# Sixteen Turns at a Helical Groove: Designing a Binder for RteC

Our target was RteC, the tetracycline regulation of excision protein from Flavobacteriaceae, in a sequence that may be only one domain of it. The binder was a 71-residue minibinder with four helices.

The site posed a mixed chemical problem. Most of it was helical, with greasy patches around I33, L40, L73, I144, F147 and L169. Threaded between them were basic residues, R30, R44, K74, K104 and K162, along with several histidines. A binder had to bury nonpolar side chains and still answer those charges.

Everything here about structure and binding was computed, and none of it was measured at the bench.

Target sequence: MDKINTLVDEYQIKIINFHQDNLNEIANLRLLINLSSEYLQLLRLSVRQRGFISESDEISFFKNLKPIVSGHLKYFSHVHTYLMNRPKVSISRQRKYIHLILDKFEAHKSSELEFVKYYRHKSTRYDHIYFVRGLNSIDITNNINHFIDPEFSTSHDDKVAKIMAYDLLVTYYKNELIKLKSQKRISSRHTPPLLTQTFSWTASKTDLVELMYAINATGAVQNGNIDLKVLAEICESLFNIKLGNFYKTYGEIKAREGARTKFLDSLRLSLIKKMDEDNN

Starting binder sequence: MDYVERIREAVAGDPELREIFEILFKAAGNDPDNLFDVLFDAFFAPNDEKFIKRLLALEDILDEAREKQRR

Backbone model:
């Protein structure tokens, strides 16, 4: 137990210096995930080499110590997936995505309400069942069970790790929502270096709407699976412009009595002219 | 080549990743649009660090295939 407590204390000291702003960087998350995995492996070796002096020590490890490390591993891994999968250009879509995630967490907690209550009230009545190895049935015929080490897991140690991860994630996402509110007011301040430049659209808004609809009609973006509203939001962000009711603008383009695609025709001719100039 | 075929080719040389992908794809209802939602949940299912590392490797493969689909 002394070596196990030392490992957990060392782990906690090493992660305490990472602030939430540091977590919004994929490289830092990868370091924290690797650190967490290293400490779980060190704990696994210690348990395999020494075992536990008593059932009380085994319960304390699986209920109170291992979940500190495995819970943070779940936390860091989840943030990693969030950063890789979140909407990248629309603050409104990012906020909606976070709310969907938070709703999902509440549903998960409700589905396991009896164990969550047991843990939150610090009950111990079933600890000898929940946090002792060898008392759970392991299905080795299919799915993920053969990725789980039965000498380093119990029936409920993972559930504690999940509760810890949910608590950390709720705090993380609340802070992300606060940052997104501030970022809406000072939107250029946290743009990546490639997006710190502002670009102005110097043709008409109607020309941009014509281009936007043409791109969407070709299916060139996401094999045609992109919502026109999303494409419009990208255009507005890229060119720092408000398109307004672009559905109405498209109706006006469609209703033209002359050339209906004046801007596209100009684009085609300008490119051909450039090609001709480059060859001469 | 479609998105799912790209993923299957990427995991073909790794039996463990192939097995994990097929488990997740079945959990997604054989619908590739649900793969990241199912992956998201999978990080909460096990507490084994080796499995988490496998999920991260699969996440990178899924993201890379998604980027190529956009091309």
């Amino acid at each position: 137990m002394d070596k196990i407590n030392t490992l957990v204390d060392e782990y906690q000291i090493k992660i305490i210096n990472f602030h939430q702003d540091n977590l919004n960087e994929i490289a830092n998350l990868r370091l924290l995930i690797n650190l967490s995995s290293e400490y779980l492996q060190l704990l696994r070796l210690s348990v395999r080499q020494r075992g536990f002096i008593s059932e009380s020590d085994e319960i304390s490890f699986f209920k109170n110590l291992k979940p500190i490390v495995s819970g943070h591993l779940k936390y860091f891994s989840h943030v990693h997936t969030y950063l890789m999968n979140r909407p990248k250009v629309s603050i409104s879509r990012q906020r909606k995505y976070i709310h969907l995630i938070l709703d999902k967490f509440e549903a998960h907690k409700s589905s396991e309400l009896e164990f969550v209550k047991y843990y939150r009230h610090k009950s111990t009545r079933y600890d000898h069942i929940y946090f002792v190895r060898g008392l759970n049935s392991i299905d080795i015929t299919n799915n993920i069970n053969h990725f789980i080490d039965p000498e380093f897991s119990t029936s409920h140690d993972d559930k504690v790790a999940k509760i810890m991860a949910y608590d950390l994630l709720v705090t993380y996402y609340k802070n992300e929502l606060i940052k997104l509110k501030s970022q809406k007011r000072i939107s250029s301040r946290h743009t990546p270096p490639l997006l710190t430049q502002t670009f102005s659209w110097t043709a008409s808004k109607t020309d941009l709407v014509e281009l936007m609809y043409a791109i969407n009609a070709t299916g060139a973006v996401q094999n045609g699976n992109i919502d026109l509203k999303v494409l419009a939001e990208i255009c507005e962000s890229l060119f720092n412009i408000k398109l307004g009711n672009f559905y109405k603008t498209y109706g006006e383009i469609k209703a033209r009595e002359g050339a209906r695609t004046k801007f596209l025709d100009s684009l085609r001719l300008s490119l051909i002219k450039k090609m001709d100039e480059d060859n001469n | 080549m479609d998105y799912v075929e790209r993923i299957r080719e990427a995991v073909a040389g790794d039996p463990e990743l192939r097995e994990i992908f097929e488990i997740l794809f079945k959990a997604a209802g054989n619908d590739p649009d649900n793969l990241f939602d199912v992956l998201f949940d999978a990080f909460f299912a096990p507490n084994d660090e080796k499995f988490i590392k496998r999920l991260l490797a699969l996440e990178d493969i899924l993201d890379e295939a998604r980027e190529k689909q956009r091309r």

Each variant was built on the current lead, which at first was the starting design.

## 1. F40L

We began on binder helix 3, where F40 packed against the target's H78 and T81. The replacement was leucine, still nonpolar but smaller and without a ring.

By prediction, the F40L variant looked like a better binder than the starting design, and it became the current lead. In the model, L40 kept H78 and T81 and added the target's Y82 and I101. The likely reason is that a compact aliphatic side chain suited this mostly nonpolar pocket.

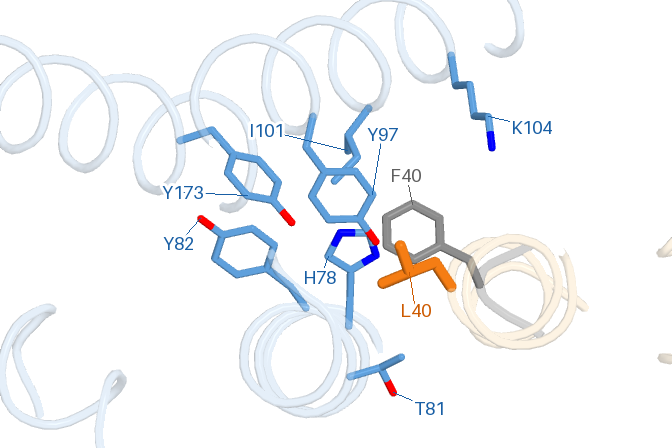
Close-up of F40L, with the old side chain in gray, the new one in orange and target residues including H78, T81, Y82 and I101 in blue. Dashes in these pictures mark polar contacts in a single prediction; the discussion ignores those that don't recur across predictions.

## 2. E16Q and D60Q

Next came two acids turned into their neutral amides. On helix 2, E16 packed on the target's F147. On helix 4, D60 formed a salt bridge with the target's R30.

Swap in E16Q and D60Q, and the model ended up with a far weaker binder. The lead stayed as it was. The variant's pose was too uncertain to give new contacts. Glutamine carries no charge, so losing the partner for R30 probably hurt, though the two replacements were never separated.

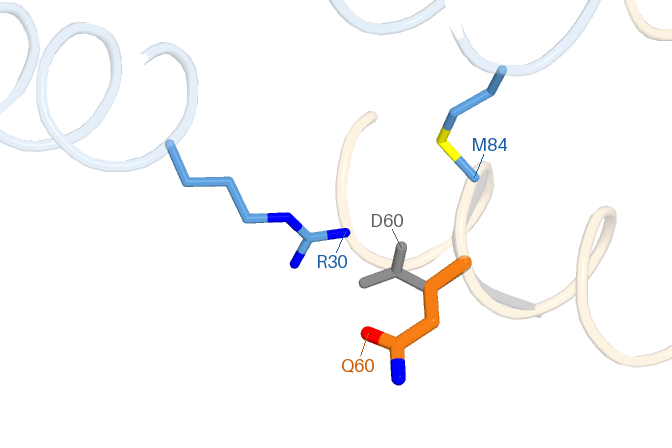
Close-up of D60Q, the variant laid onto the earlier design's pose, with the target's R30 and M84.

## 3. F43I

Back on helix 3, F43 packed on the target's S77, while its backbone hydrogen-bonded to K74. Isoleucine took its place.

The predicted grip of the F43I variant on the target loosened greatly, so phenylalanine stayed in the lead. No reliable pose came back, and so no new contacts. Both side chains are nonpolar, and the earlier contacts alone don't explain so large a drop.

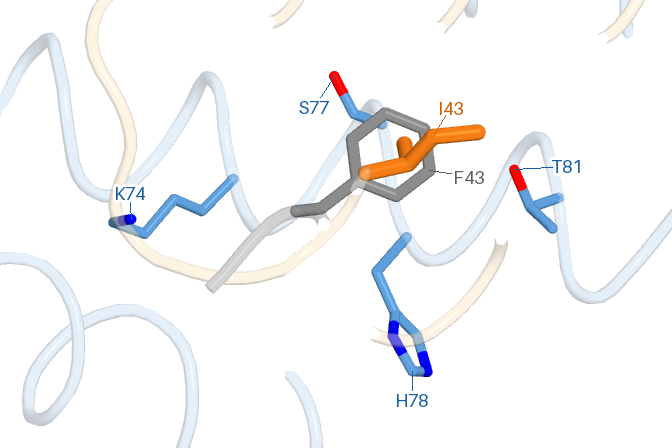
Close-up of F43I, the variant laid onto the earlier design's pose, near the target's K74, S77, H78 and T81.

## 4. A45D

A45 sat in the loop after helix 3, and its backbone also hydrogen-bonded to the target's K74. The replacement put an acid into a neighborhood containing the target's K74 and K162.

The A45D variant looked like a far worse binder than the current lead, according to the prediction, and was set aside. Its placement was too uncertain to say what D45 touched. On charge alone an acid might have been expected to fit here, so the contacts leave this result unexplained.

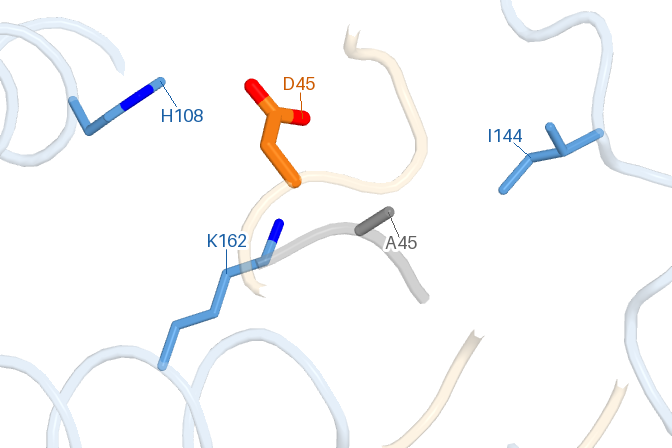
Close-up of A45D, with the target's H108, I144 and K162.

## 5. R6L

R6, on helix 1, had no steady contact with the target. Leucine replaced it, trading a charge for a greasy side chain.

Swap in R6L, and the binder was expected to bind just like the current lead, which we kept unchanged. L6 found no steady target contact either. The binder's F44 lost its packing on the target's F105, with no visible effect on the prediction. A position this far from the interface probably had little direct say in binding.

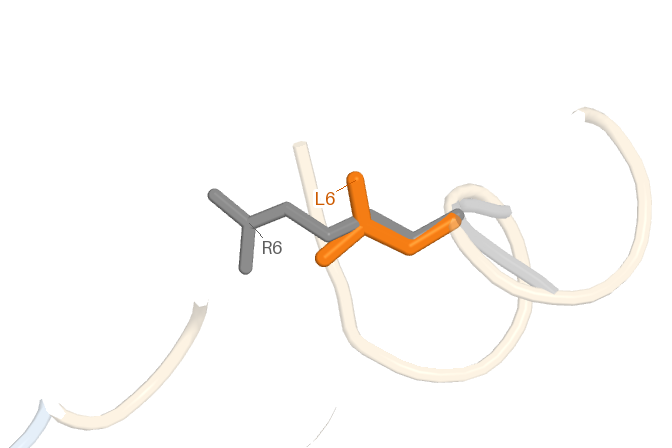
Close-up of R6L, the old binder laid onto the new pose, with no target residue close enough to be drawn.

## 6. L39K

L39, on helix 3, packed on the target's T81. Lysine brought a longer side chain with a positive charge.

The modelled grip of the L39K variant loosened, and L39 stayed. K39 made only marginal contact with T81. Nearby, the binder's L40 lost Y82, and its F44 gave up H78 and K162 while picking up H108. The likely reason is that a charged side chain replaced a nonpolar one where packing was needed.

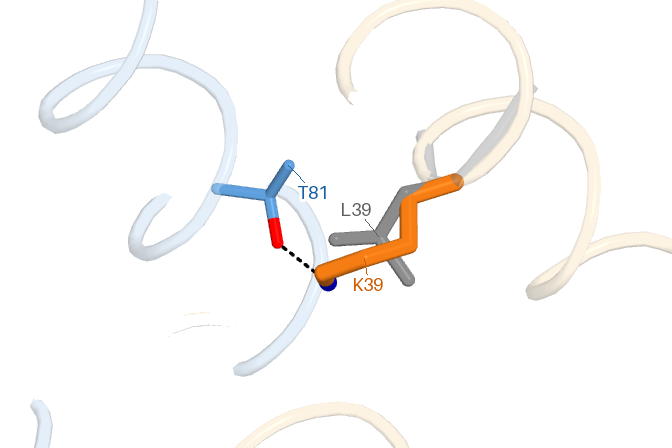
Close-up of L39K, with the target's T81.

## 7. I52M

On helix 4, I52 packed on the target's L73. Methionine kept the position nonpolar but offered a longer, more flexible side chain.

In the prediction, the I52M variant looked like a far worse binder than the current lead, and it was not carried forward. The model gave no dependable pose. Greasiness was preserved, so perhaps the difference in shape mattered, but the contacts can't confirm it.

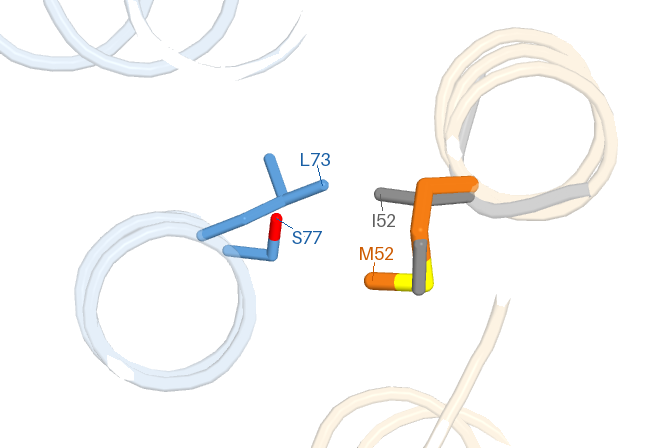
Close-up of I52M, the variant laid onto the earlier design's pose, with the target's L73 and S77.

## 8. R66V

R66, also on helix 4, used its side chain to hydrogen-bond to the backbone of the target's M84 and to N85. Valine is short and nonpolar.

Swap in R66V, and the binder was predicted to end up far weaker, so the arginine stayed. No trustworthy contacts emerged for V66. Here the inference is simple: valine's side chain cannot make the hydrogen bonds that arginine's had made.

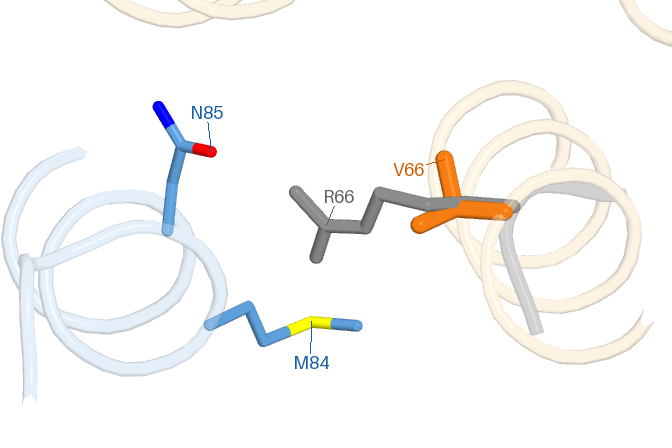
Close-up of R66V, the variant laid onto the earlier design's pose, with the target's M84 and N85.

## 9. D41N, D48S and I52K

This variant had three replacements. D41 on helix 3 formed a salt bridge with the target's K104. D48 in the loop formed one with R44. I52 packed on L73. They became asparagine, serine and lysine.

The computed grip of this triple variant loosened drastically, and the lead held. Its pose could not be placed with confidence. Two negative charges had gone and a positive one had arrived beside a greasy contact, all plausible harms, but we couldn't divide the blame.

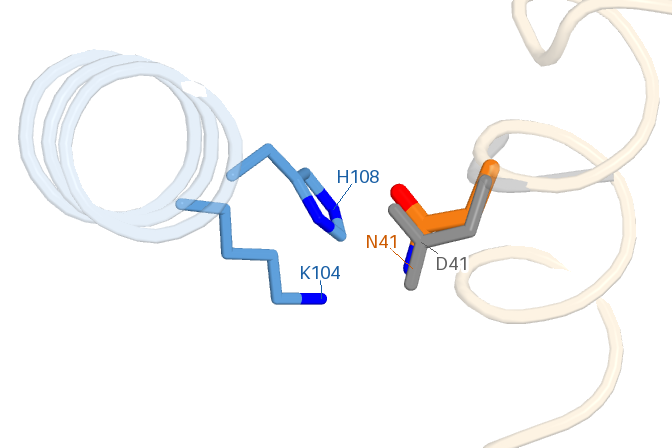
Close-up of D41N, the variant laid onto the earlier design's pose, with the target's K104 and H108.

## 10. E19Y

On helix 2, E19 hydrogen-bonded to the target's H146 and packed on F147. Tyrosine exchanged the acid for a large aromatic ring.

The E19Y variant looked like a better binder than the current lead, by prediction, and took over as lead. Y19 now packed on H146, without the earlier hydrogen bond or the F147 contact. The likely gain was broad aromatic packing against the histidine.

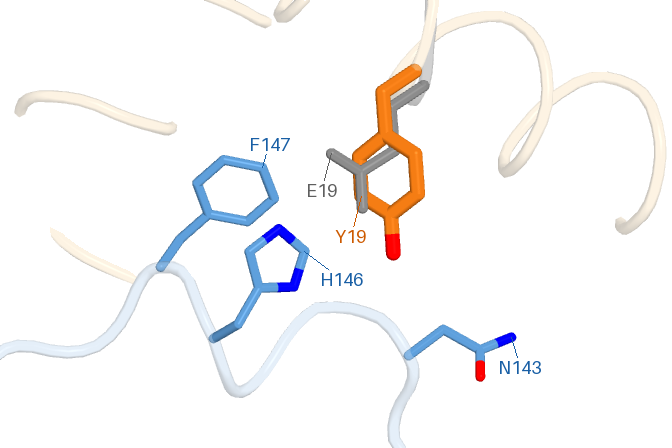
Close-up of E19Y, with the target's N143, H146 and F147.

## 11. F43I and A45D

Two familiar replacements returned, this time together and on a lead that already carried Y19. F43 still packed on the target's S77, and the backbones of F43 and A45 both hydrogen-bonded to K74.

Swap in F43I with A45D, and the prediction gave a stronger binder, our new lead. I43 kept S77 but lost its backbone bond. D45 kept its own, packed on T141 and formed a salt bridge with K162. That new charge pairing may have helped. Each replacement had fared badly alone, but on the earlier lead, so either the pairing or the changed background could account for the turnaround.

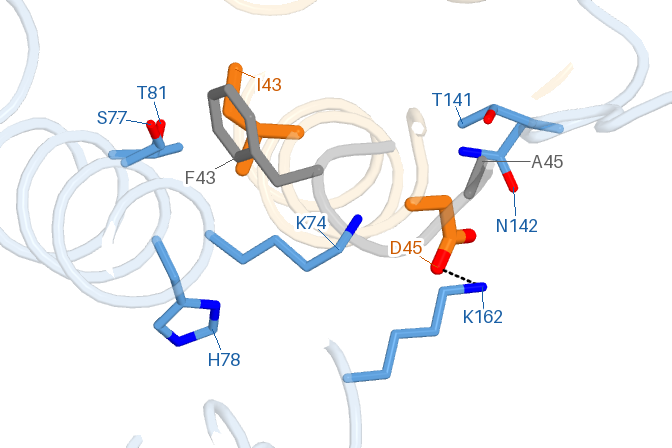
Close-up of F43I and A45D, with target residues including K74, S77, T141 and K162.

## 12. L40Y, E49Q and F51L

L40 packed on the target's H78, T81, Y82 and I101. On helix 4, E49 packed on S37, L40 and Q41 and formed a salt bridge with R44, while F51 packed on I144 and H146. The replacements were tyrosine, glutamine and leucine.

The grip of this variant was predicted to loosen severely, and none of the three was kept. With no settled pose, its contacts stayed unknown. Neutral glutamine would have given up the charge pairing with R44, one plausible cause among three.

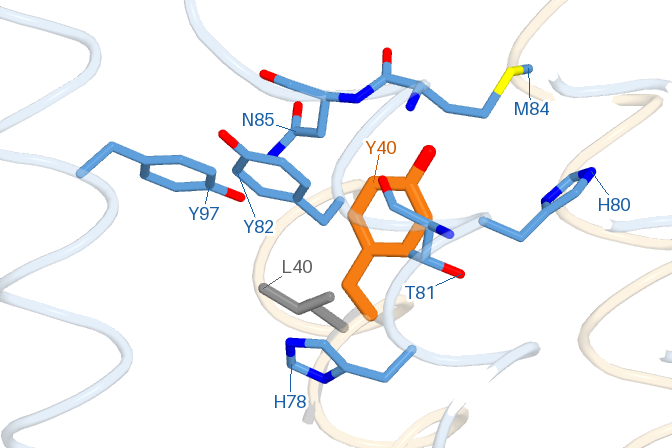
Close-up of L40Y, the variant laid onto the earlier design's pose, with target residues including H78, T81, Y82 and Y97.

## 13. F44M, L55I and R70A

F44, on helix 3, packed on the target's K74, K162, A165, Y166 and L169, and its backbone hydrogen-bonded to K74. L55 and R70, on helix 4, had no steady target contact. They became methionine, isoleucine and alanine.

The triple variant looked like a better binder than the current lead in the computed comparison, and it was carried forward. M44 kept the backbone bond and its packing on K162, Y166 and L169, and gained H78. I55 and A70 still touched nothing steadily. Flexible, nonpolar methionine may have suited the pocket, but the three changes were not isolated.

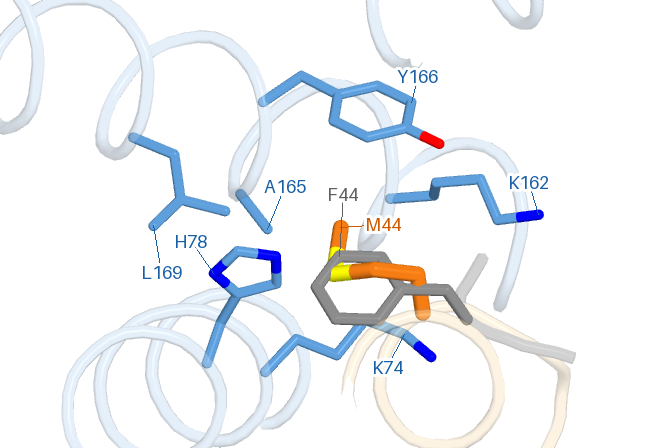
Close-up of F44M, with the target's K74, H78, K162, A165, Y166 and L169.

## 14. Y19N, I43L and L56W

Y19 packed on the target's H146. I43 packed on K74, S77 and H78, with a backbone bond to K74. L56, on helix 4, packed on I33 and H80. Asparagine, leucine and tryptophan went in.

Swap in all three, and the binder was predicted to end up far weaker, leaving the lead in place. N19 had no steady contact. L43 held S77 and gained T81, but lost K74 and H78. W56 packed on R30, I33 and N34, no longer on H80. Losing the aromatic ring at 19 may have contributed, though the combination hides its share.

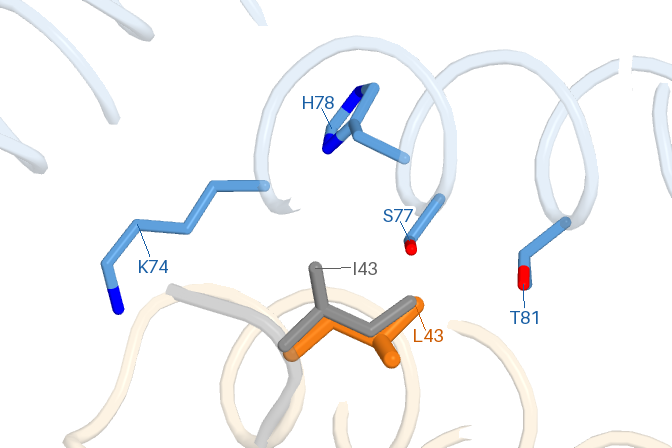
Close-up of I43L, with the target's K74, S77, H78 and T81.

## 15. I20F, I43L and N47L

I20, on helix 2, packed on the target's F147. I43 had the contacts just described, and N47, in the loop, lay at the margin of K74, I148 and D158. The replacements were phenylalanine, leucine and leucine.

The predicted grip of this variant loosened sharply, and the lead was retained. F20 moved to I144, where L47 also packed. L43 again lost K74 and H78. The added greasy contacts evidently did not compensate in the model, and the contacts don't show which replacement cost most.

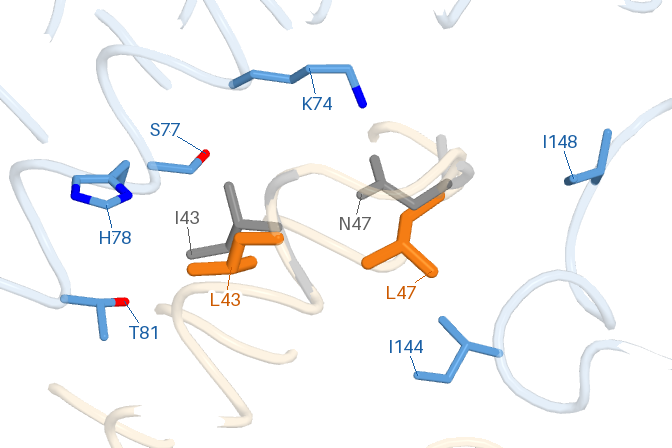
Close-up of I43L and N47L, with target residues including K74, S77, I144 and I148.

## 16. N47G and L56V

N47 was still marginal to the target, and L56 still packed on I33 and H80. Glycine and valine replaced them.

The N47G and L56V variant looked like a worse binder than the current lead, by prediction, and was not adopted. G47 remained marginal. V56 kept H80 but lost I33, perhaps because valine is smaller than leucine. Glycine's share remains unknown.

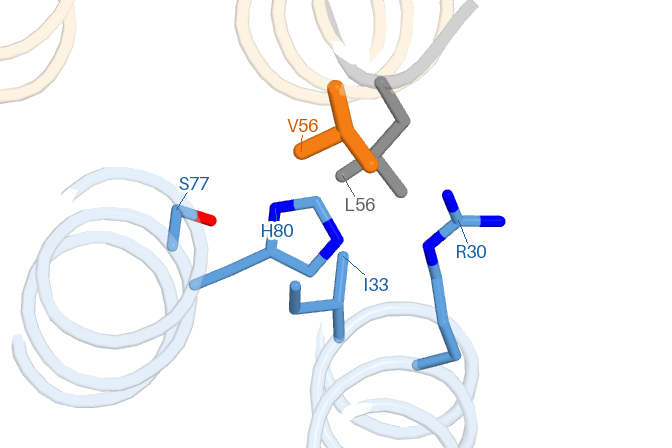
Close-up of L56V, with the target's R30, I33, S77 and H80.

## What this target wants from a binder

The overall best was the variant from trial 13, carrying F40L, E19Y, F43I, A45D, F44M, L55I and R70A. It was predicted to bind far better than the starting design.

Final binder sequence: MDYVERIREAVAGDPELRYIFEILFKAAGNDPDNLFDVLLDAIMDPNDEKFIKRILALEDILDEAREKQAR

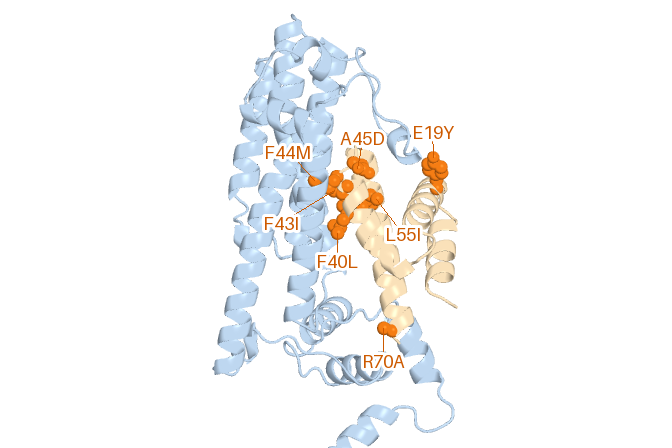
The whole final complex, with the target in pale blue, the binder in pale orange and the side chains that differ from the start as orange spheres.

The predictions favor a nonpolar core edged with matched charges. On binder helix 3, leucine at 40 is the best-supported choice, facing the target's H78, T81 and I101. Position 39 favored leucine over lysine. Methionine at 44 sat well against H78, K162, Y166 and L169, though it arrived with two other changes.

Positions 43 and 45 need more caution. Isoleucine and aspartate were favored together on the lead with Y19, but neither was favored alone on the earlier one. Leucine at 43 appeared only in two much weaker combinations. The salt bridge from D45 to K162 was also absent from the final modelled interface, where its backbone bond to K74 remained.

On helix 2, tyrosine at 19 was favored for packing on H146. On helix 4, the predictions favored keeping isoleucine at 52 against L73 and S77, and arginine at 66 for its hydrogen bonds to M84 and N85. Leucine at 56 remains the sensible choice against I33 and H80, although its alternatives were tested only in company.

Acids at 41, 49 and 60 matched the target's K104, R44 and R30. Neutralizing them always coincided with much weaker predicted binding, but never in isolation. The advice, then, is to avoid stripping those charges, to avoid placing a lysine where the target offers packing, and to retest paired changes one at a time before trusting either alone.